Researcher: A tryptophan stands out among the strands of this site on a DUF4177 domain-containing protein from Geodermatophilaceae. The binder is a nanobody, numbered sequentially rather than by an antibody scheme.

The target is: MPTWEYASVITANDAESQRAGVSVKLPGGQSERQQGDTSSVLNKLGSEGWELVSYHSSGSGSWGFEQFWLKRQTGA

The starting nanobody is: EVQLVESGGGLVQAGESLRLSCAASGSLYAFTEVGWYRQPPGKQREGVAAIIGQVIFNYAESVKGRFAISKANAKNTVYLQMNSLRPEDTAVYYCKVIMGDPAYWGQGTQVTVSS

Predicted starting complex, target first:
């Protein structure tokens, strides 16, 4: 029977980079700042077997965030 | 349910500093956003500073370089250090957190900056 693990990707405006910041939290890990834009982060995760399963956004204008949830099959 | 209690507001002169605190009833690691908003007299509530995804920091342009958001996860407390205060910083300051969909707001603390 397959079992699943989950990761999240969060994007928001970032004062440090003057562009969207991207945060990734992998199973068992801490939230970590990523290099690159949202698409490149999602594509990298996709190449590692992660599948996007839900999207959520909050806020308006220059304030708020987008959150992506991804799943990946674990060892079976 | 999340409870938020702000403190640290008051009356200060321009150029002075204040540190706001917001004690949360739950773990700060559970929140996608923790932040500070403010409502100046007669104006709409506006964002001031936020920590998003634990590692992304956002600031209103008008406060960059003067204000700093931080958190102490062991104390479940969010801070706003406000330096070089100006009369236009006068507002009710609100703590906000987001866990999933619902946002939770504090009751607000008044900051008044006289010239």
């Amino acid at each position: 029977m397959p079992t699943w693990e989950y990761a999240s990707v969060i994007t928001a405006n970032d004062a440090e980079s003057q562009r969207a910041g991207v945060s990734v939290k992998l199973p068992g890990g801490q939230s970590e700042r990523q290099q690159g834009d949202t698409s490149s982060v999602l594509n990298k995760l996709g190449s590692e077997g992660w599948e996007l399963v839900s999207y959520h956004s909050s806020g308006s204008g220059s304030w708020g965030f987008e959150q992506f949830w991804l799943k990946r099959q674990t060892g079976a | 349910e999340v409870q938020l209690v702000e403190s640290g507001g008051g009356l200060v002169q321009a150029g002075e500093s204040l540190r706001l605190s917001c004690a949360a009833s739950g773990s700060l690691y559970a929140f996608t956003e923790v932040g500070w908003y403010r409502q100046p007299p007669g104006k709409q509530r506006e964002g001031v500073a936020a920590i998003i995804g634990q590692v992304i920091f956002n600031y209103a342009e008008s406060v960059k370089g003067r204000f700093a958001i931080s958190k102490a996860n062991a104390k479940n407390t969010v801070y706003l250090q406000m330096n070089s205060l100006r009369p236009e910083d006068t507002a009710v300051y609100y703590c906000k957190v987001i866990m999933g969909d619902p946002a939770y707001w504090g009751q607000g603390t008044q900051v008044t900056v006289s010239s």

How do they meet?

Modeller: Mostly through the binder's CDR2, where Ile52 lies against target Ala12 and Phe65, Ile56 covers the target strand around Val22, and Ala50 and Asn58 touch that tryptophan, target Trp63. All structures and binding outcomes here are computed, with no experiment behind them.

Researcher: Is I52N+G53N+N58L something I'd regret ordering, binding-wise?

Modeller: Probably; predicted binding gets far worse. Binder Ile52 has nonpolar contacts to lose, Gly53 a backbone hydrogen bond to target Ser23, and Asn58 a hydrogen bond to the backbone of target Ser62. The variant has no reliable pose, so I can't say which change matters.

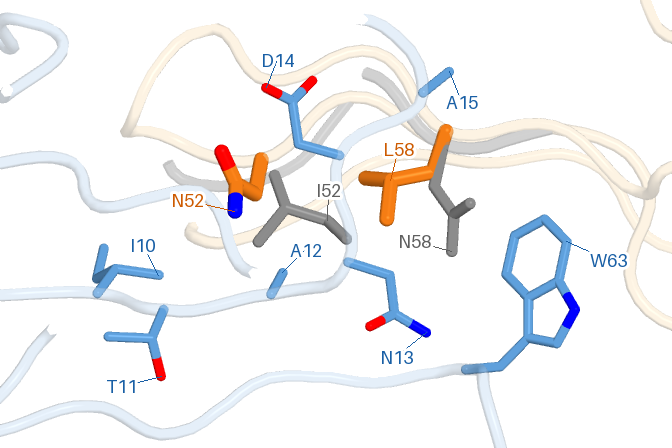
N58L and I52N laid onto the earlier pose, with old side chains gray, new ones orange, and target residues, including Ala12, Asn13 and Trp63, blue. Here and below, any dashes link polar atoms that lie close in one sampled model; only those that persist from model to model count as bonds in the text.

Researcher: Does the nanobody bind better with Q54N+I56V+F57W?

Modeller: No, it is predicted to be far worse, with no dependable placement. In the starting design, binder Gln54 touches target Ser31, Ile56 packs between target Ala12 and Val22, and Phe57 makes a backbone hydrogen bond with target Ala15. Shortening Ile56 may loosen the packing, but that mutation isn't isolated.

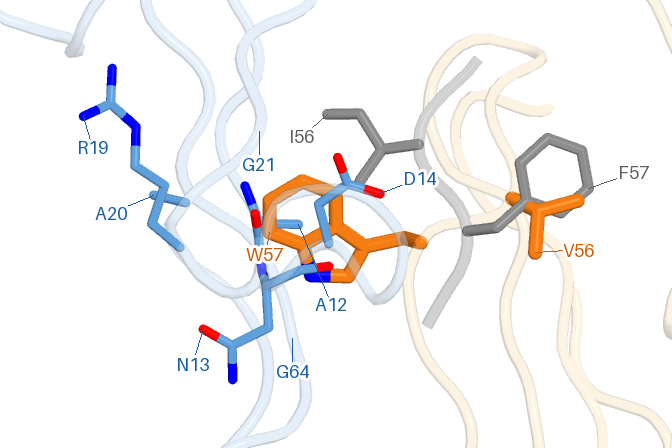
F57W and I56V laid onto the earlier pose, near target Ala12, Asp14 and Gly21.

Researcher: Is I52F worth pursuing for binding?

Modeller: Yes, it is predicted to bind better. Binder Phe52 keeps isoleucine's contacts with target Ala12 and Phe65 and adds Gly64. The broader ring probably covers this nonpolar patch more fully. This becomes the best design so far.

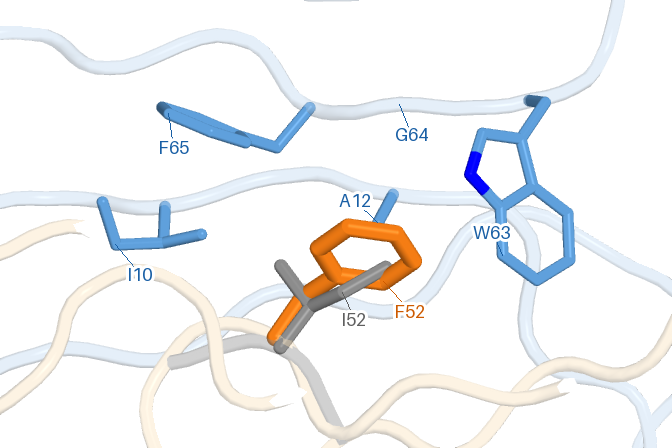
I52F beside target Ala12, Gly64 and Phe65.

Researcher: Is T32I+F57T+N58F a poorer binder than the best design so far?

Modeller: No, it is a better one in the prediction, and all three mutations carry forward. Binder Ile32 keeps target Ile10 and Phe65 and adds Gln67. Binder Phe58 gives up asparagine's hydrogen bond, by now to the backbone of target Asn13, but spreads beyond Asn13 and Trp63 to Ala12, Asp14, Arg19 and Ala20. Binder Thr57 loses the backbone bond to target Ala15. Wider packing plausibly outweighs the lost bonds, though no single mutation can take the credit.

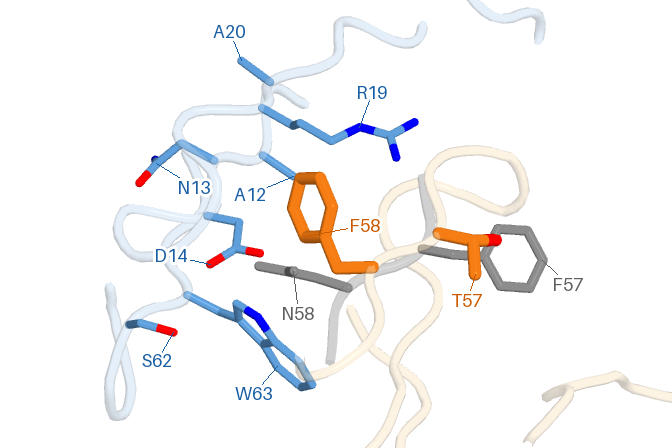
N58F and F57T with target Asn13, Asp14, Arg19 and Trp63.

Researcher: I'm curious whether D101R leaves the target bound more firmly.

Modeller: No, about as firmly, by the prediction. In the binder's CDR3, Asp101 has no steady target contact, and arginine only grazes target His56 and Ser57. Reversing a charge so peripheral seems to matter little, and Asp101 stays.

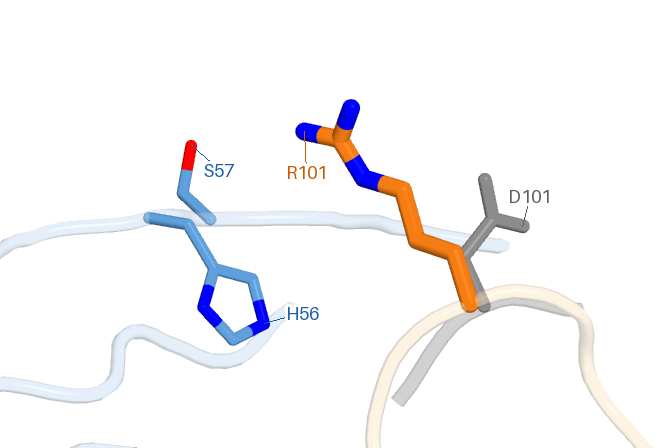
D101R near target His56 and Ser57.

Researcher: Would I regret ordering I98V?

Modeller: Not really; predicted binding is essentially unchanged. Valine rests on target Phe65 as isoleucine does, so the extra carbon looks dispensable. Binder Tyr37 and Lys96 gain contacts with target Ser60 without evident benefit, and the mutation isn't kept.

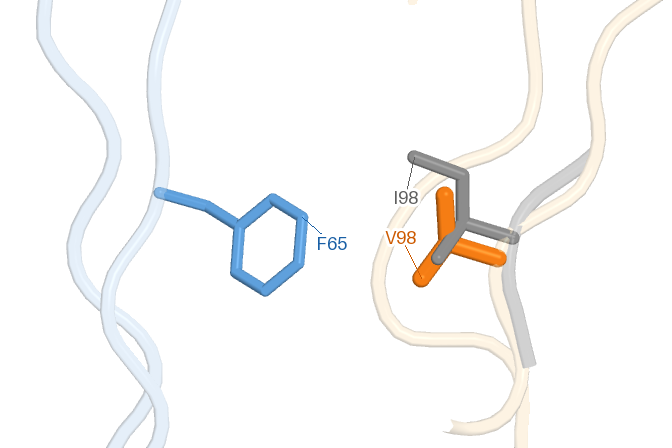
I98V beside target Phe65.

Researcher: Does the nanobody bind better with I32R?

Modeller: No, modelled binding is worse. Binder Arg32 retains isoleucine's contacts with target Ile10, Phe65 and Gln67, and even hydrogen-bonds to His56 and Gln67. The contacts alone don't explain the drop; perhaps those bonds fail to repay the cost of taking a charge out of water beside nonpolar residues.

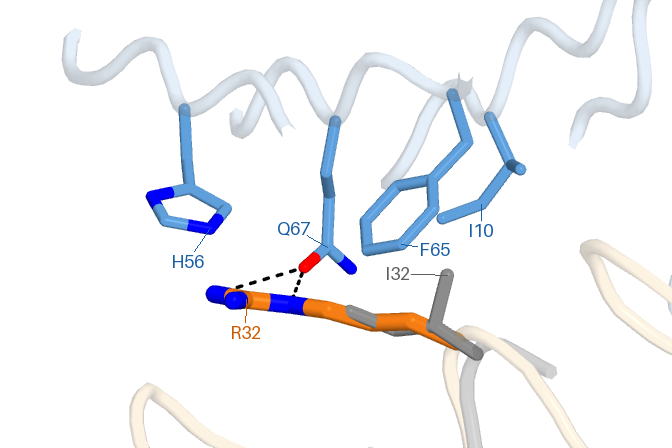
I32R among target Ile10, His56, Phe65 and Gln67.

Researcher: Is F52V+I56V+Y59W+K96H worth pursuing?

Modeller: No, it is expected to bind far worse, and no trustworthy pose emerges. Binder Phe52 and Ile56 both lean on target Ala12, whereas Tyr59 and Lys96 only skim the target. Shrinking two central side chains could leave a gap, though the other mutations may contribute.

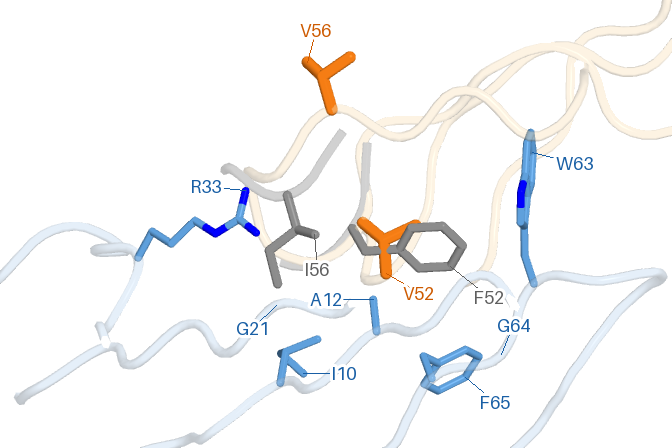
I56V and F52V laid onto the earlier pose, near target Ala12, Gly21 and Phe65.

Researcher: Is A50L+G53R+F58H+K96Q a poorer binder than the best design so far?

Modeller: Yes, far poorer in the prediction. Binder Ala50 sits against target Trp63 and Gly53 bonds to target Ser23, so larger residues might crowd both spots, while histidine puts a more polar ring in Phe58's place. Without a credible pose, these remain guesses.

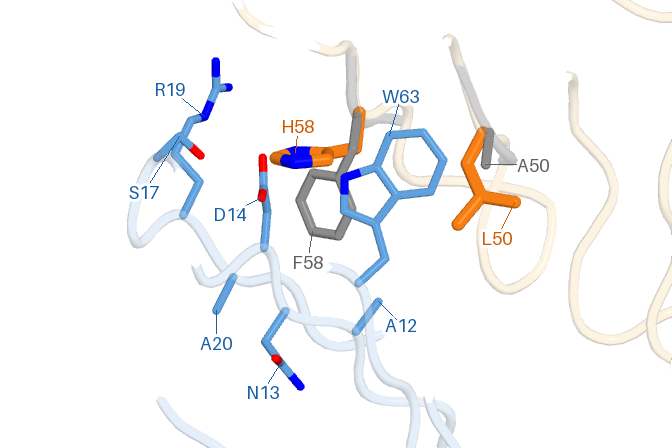
F58H and A50L laid onto the earlier pose, near target Asp14, Arg19 and Trp63.

Researcher: I'd appreciate your insight on whether F52E+F58I+Y59N+I98T holds the target more firmly.

Modeller: No, far less firmly, as computed, and its placement is uncertain. The binder loses the Phe52 and Phe58 rings that meet target Ala12 and Trp63, and position 98 turns more polar beside target Phe65. Glutamate on that nonpolar patch is a likely liability, though not a proven one.

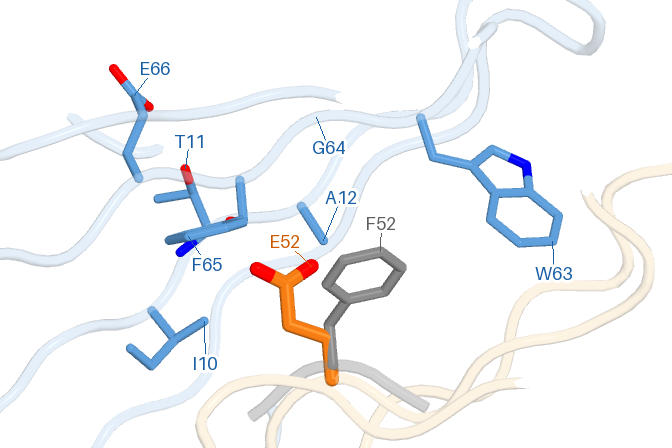
F52E laid onto the earlier pose, near target Ala12, Trp63 and Phe65.

Researcher: Is Y59R an order I'd regret?

Modeller: Not really; expected binding is about the same. Tyrosine and arginine both just brush target Asp14 and Trp63, so the positive charge apparently gains little from the nearby aspartate. The binder keeps Tyr59.

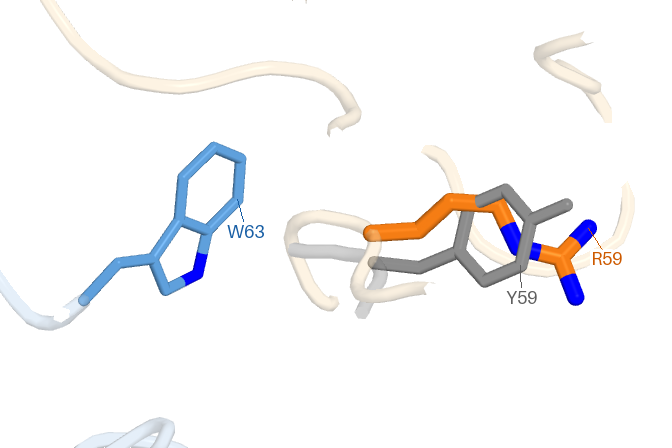
Y59R near target Trp63.

Researcher: Does binding improve with I32V+I56D+K96L?

Modeller: No, it is predicted to be far worse, with no settled pose. Binder Ile56 normally nestles against target Ala12, Gly21, Val22, Ser23 and Arg33. Aspartate would probably bury a charge there, even with that arginine nearby. Its effect can't be separated from trimming binder Ile32 or replacing Lys96.

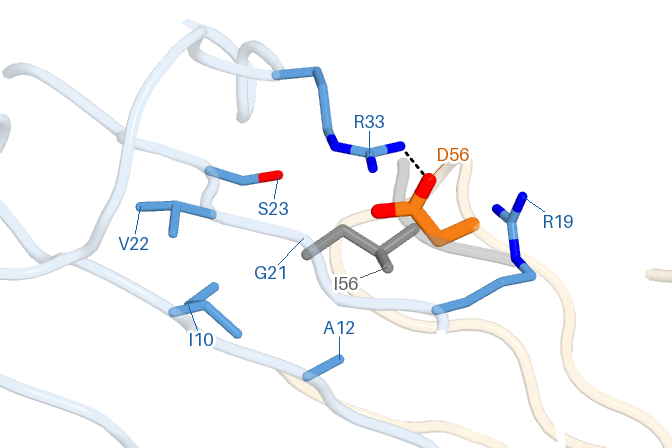
I56D with target Ala12, Val22, Ser23 and Arg33.

Researcher: Is Q54G worth pursuing?

Modeller: Not for binding; the prediction hardly moves. Removing the binder's Gln54 side chain loses its contact with target Ser31, which suggests that contact contributes little. The best design so far stands.

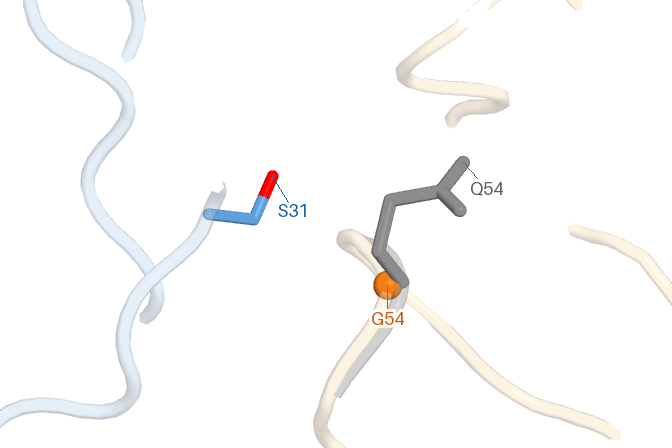
Q54G near target Ser31.

Researcher: Does G53A+Q54G+T57I+F58Y make a poorer binder?

Modeller: Yes, a far poorer one, as modelled. Binder Tyr58 keeps phenylalanine's contacts and adds hydrogen bonds to the backbone of target Ala12, Ala20 and Gly21. Binder Ala53 touches target Ile10 but loses glycine's bond to target Ser23, while Gly54 and Ile57 make no steady contact. The binder's loop may need glycine at 53, or the hydroxyl may be costly to bury; the contacts don't decide it.

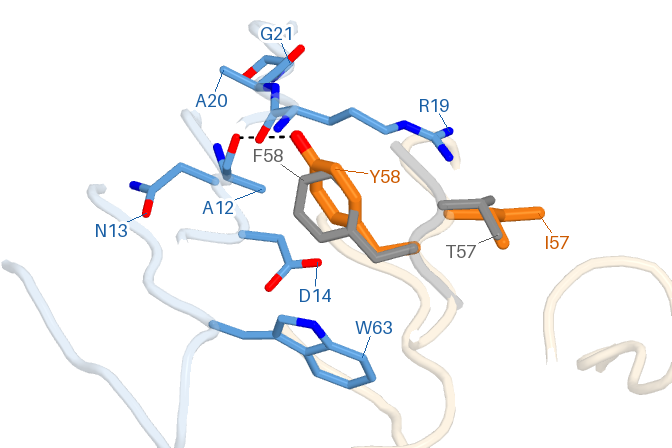
F58Y and T57I with target Ala12, Ala20, Gly21 and Trp63.

Researcher: I wonder whether I98V+D101R+P102S+A103E leaves the target more firmly bound.

Modeller: Yes, more firmly in the prediction, making this the best design so far. Binder Val98 still meets target Phe65, Arg101 now packs against target His56, and the Gly100 backbone hydrogen-bonds to that histidine. Binder Tyr37 also reaches target Ser60. Neither Ser102 nor Glu103 steadily touches the target. Since I98V and D101R each change little alone, the combination may work by repositioning CDR3.

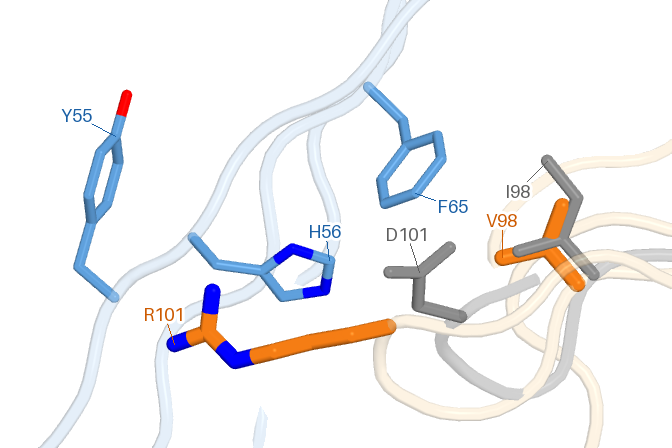
I98V and D101R with target Tyr55, His56 and Phe65.

Researcher: Would I regret ordering G53N+F58L+Y59Q+G100D?

Modeller: Probably; computed binding gets far worse. Binder Leu58 loses the ring's contact with target Arg19, Asp100 loses glycine's bond to target His56, and Gln59 stays marginal. Binder Tyr37 and Phe52 also come off target Trp63. New hydrogen bonding from binder Asn53 to target Ser23 and Ser31 apparently can't offset such widespread loosening.

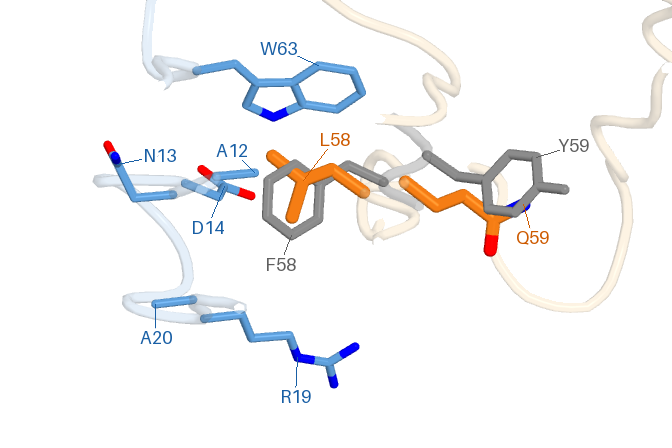
F58L and Y59Q with target Asp14, Arg19 and Trp63.

Researcher: Does the nanobody bind better with F52M+Y59I+K96R?

Modeller: No, far worse by the prediction, which yields no convincing pose. Flexible methionine may be a poor substitute for binder Phe52 against target Ala12, Trp63 and Phe65. Binder Tyr59 and Lys96 scarcely reach the target, but replacing them could affect the nanobody's own shape.

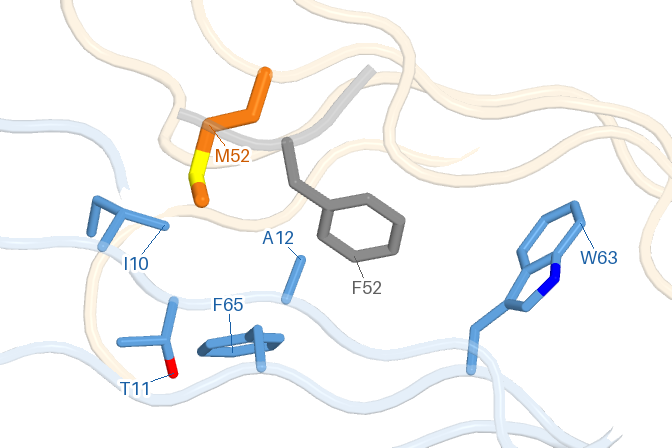
F52M laid onto the earlier pose, near target Ala12, Trp63 and Phe65.

Researcher: Is F31A+Q54E+V98I+S102G worth pursuing?

Modeller: Not for binding, which is predicted to stay about level, so none of these is kept. Binder positions 31 and 102 lack steady target contacts before and after, Glu54 still meets target Ser31, and Ile98 still meets target Phe65. A new contact between binder Tyr29 and target Lys25 brings no clear gain.

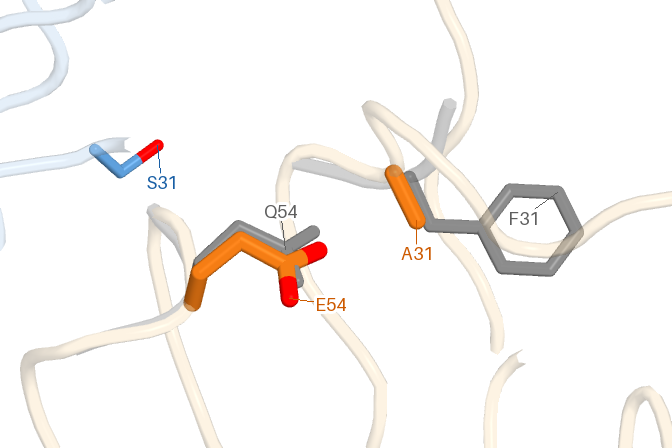
Q54E and F31A shown with target Ser31.

Researcher: Is F58G a poorer binder than the best design so far?

Modeller: Yes, predicted to be far poorer. Binder Phe58 spans target Ala12, Asn13, Asp14, Arg19 and Trp63, whereas glycine only grazes Asp14 and Trp63. The backbone bonds from binder Gly53 to target Ser23 and from binder Gly100 to target His56 also vanish. As this is a single mutation, it suggests the ring helps seat the whole interface.

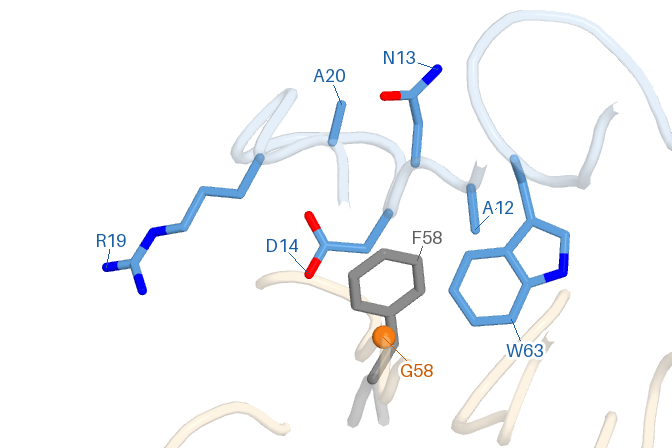
F58G with target Ala12, Asp14, Arg19 and Trp63.

Researcher: Which design is best overall?

Modeller: The one carrying T32I+I52F+F57T+N58F+I98V+D101R+P102S+A103E. It has a confidently modelled interface and is predicted to bind far better than the starting nanobody.

Its sequence is: EVQLVESGGGLVQAGESLRLSCAASGSLYAFIEVGWYRQPPGKQREGVAAIFGQVITFYAESVKGRFAISKANAKNTVYLQMNSLRPEDTAVYYCKVVMGRSEYWGQGTQVTVSS

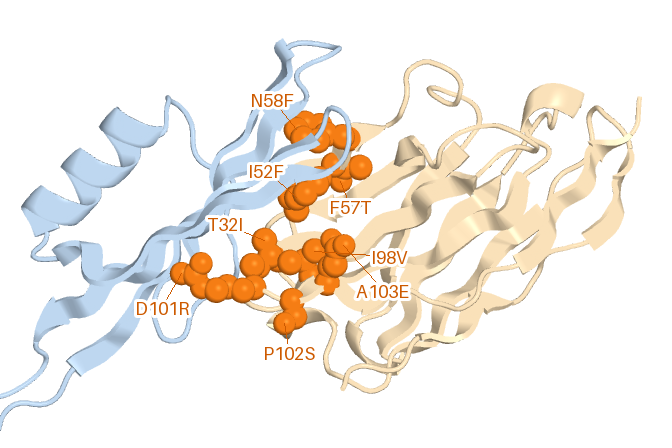
The whole final complex, with the target pale blue, the binder pale orange and side chains that differ from the start as orange spheres.

Researcher: What does this target want from a binder?

Modeller: The predictions favor a nonpolar core in CDR2. That means phenylalanine at binder position 52 against target Ala12, Trp63 and Phe65, another at 58 reaching from target Trp63 to Arg19, and isoleucine at 56 along target Gly21 to Ser23. Single mutations support both rings, while the case for Ile56, and for keeping binder Ala50 and Gly53 small, rests on combined mutations.

Around that core, they favor isoleucine at binder position 32 and valine or isoleucine at 98, both on target Phe65, with a CDR3 that brings Gly100 and Arg101 to target His56. Binder positions 54 and 59 tolerate some change. The predictions argue against arginine at 32 and against shrinking the core side chains or making them polar. Extra hydrogen bonds alone are a poor guide here, since several designs gain them and still lose predicted binding.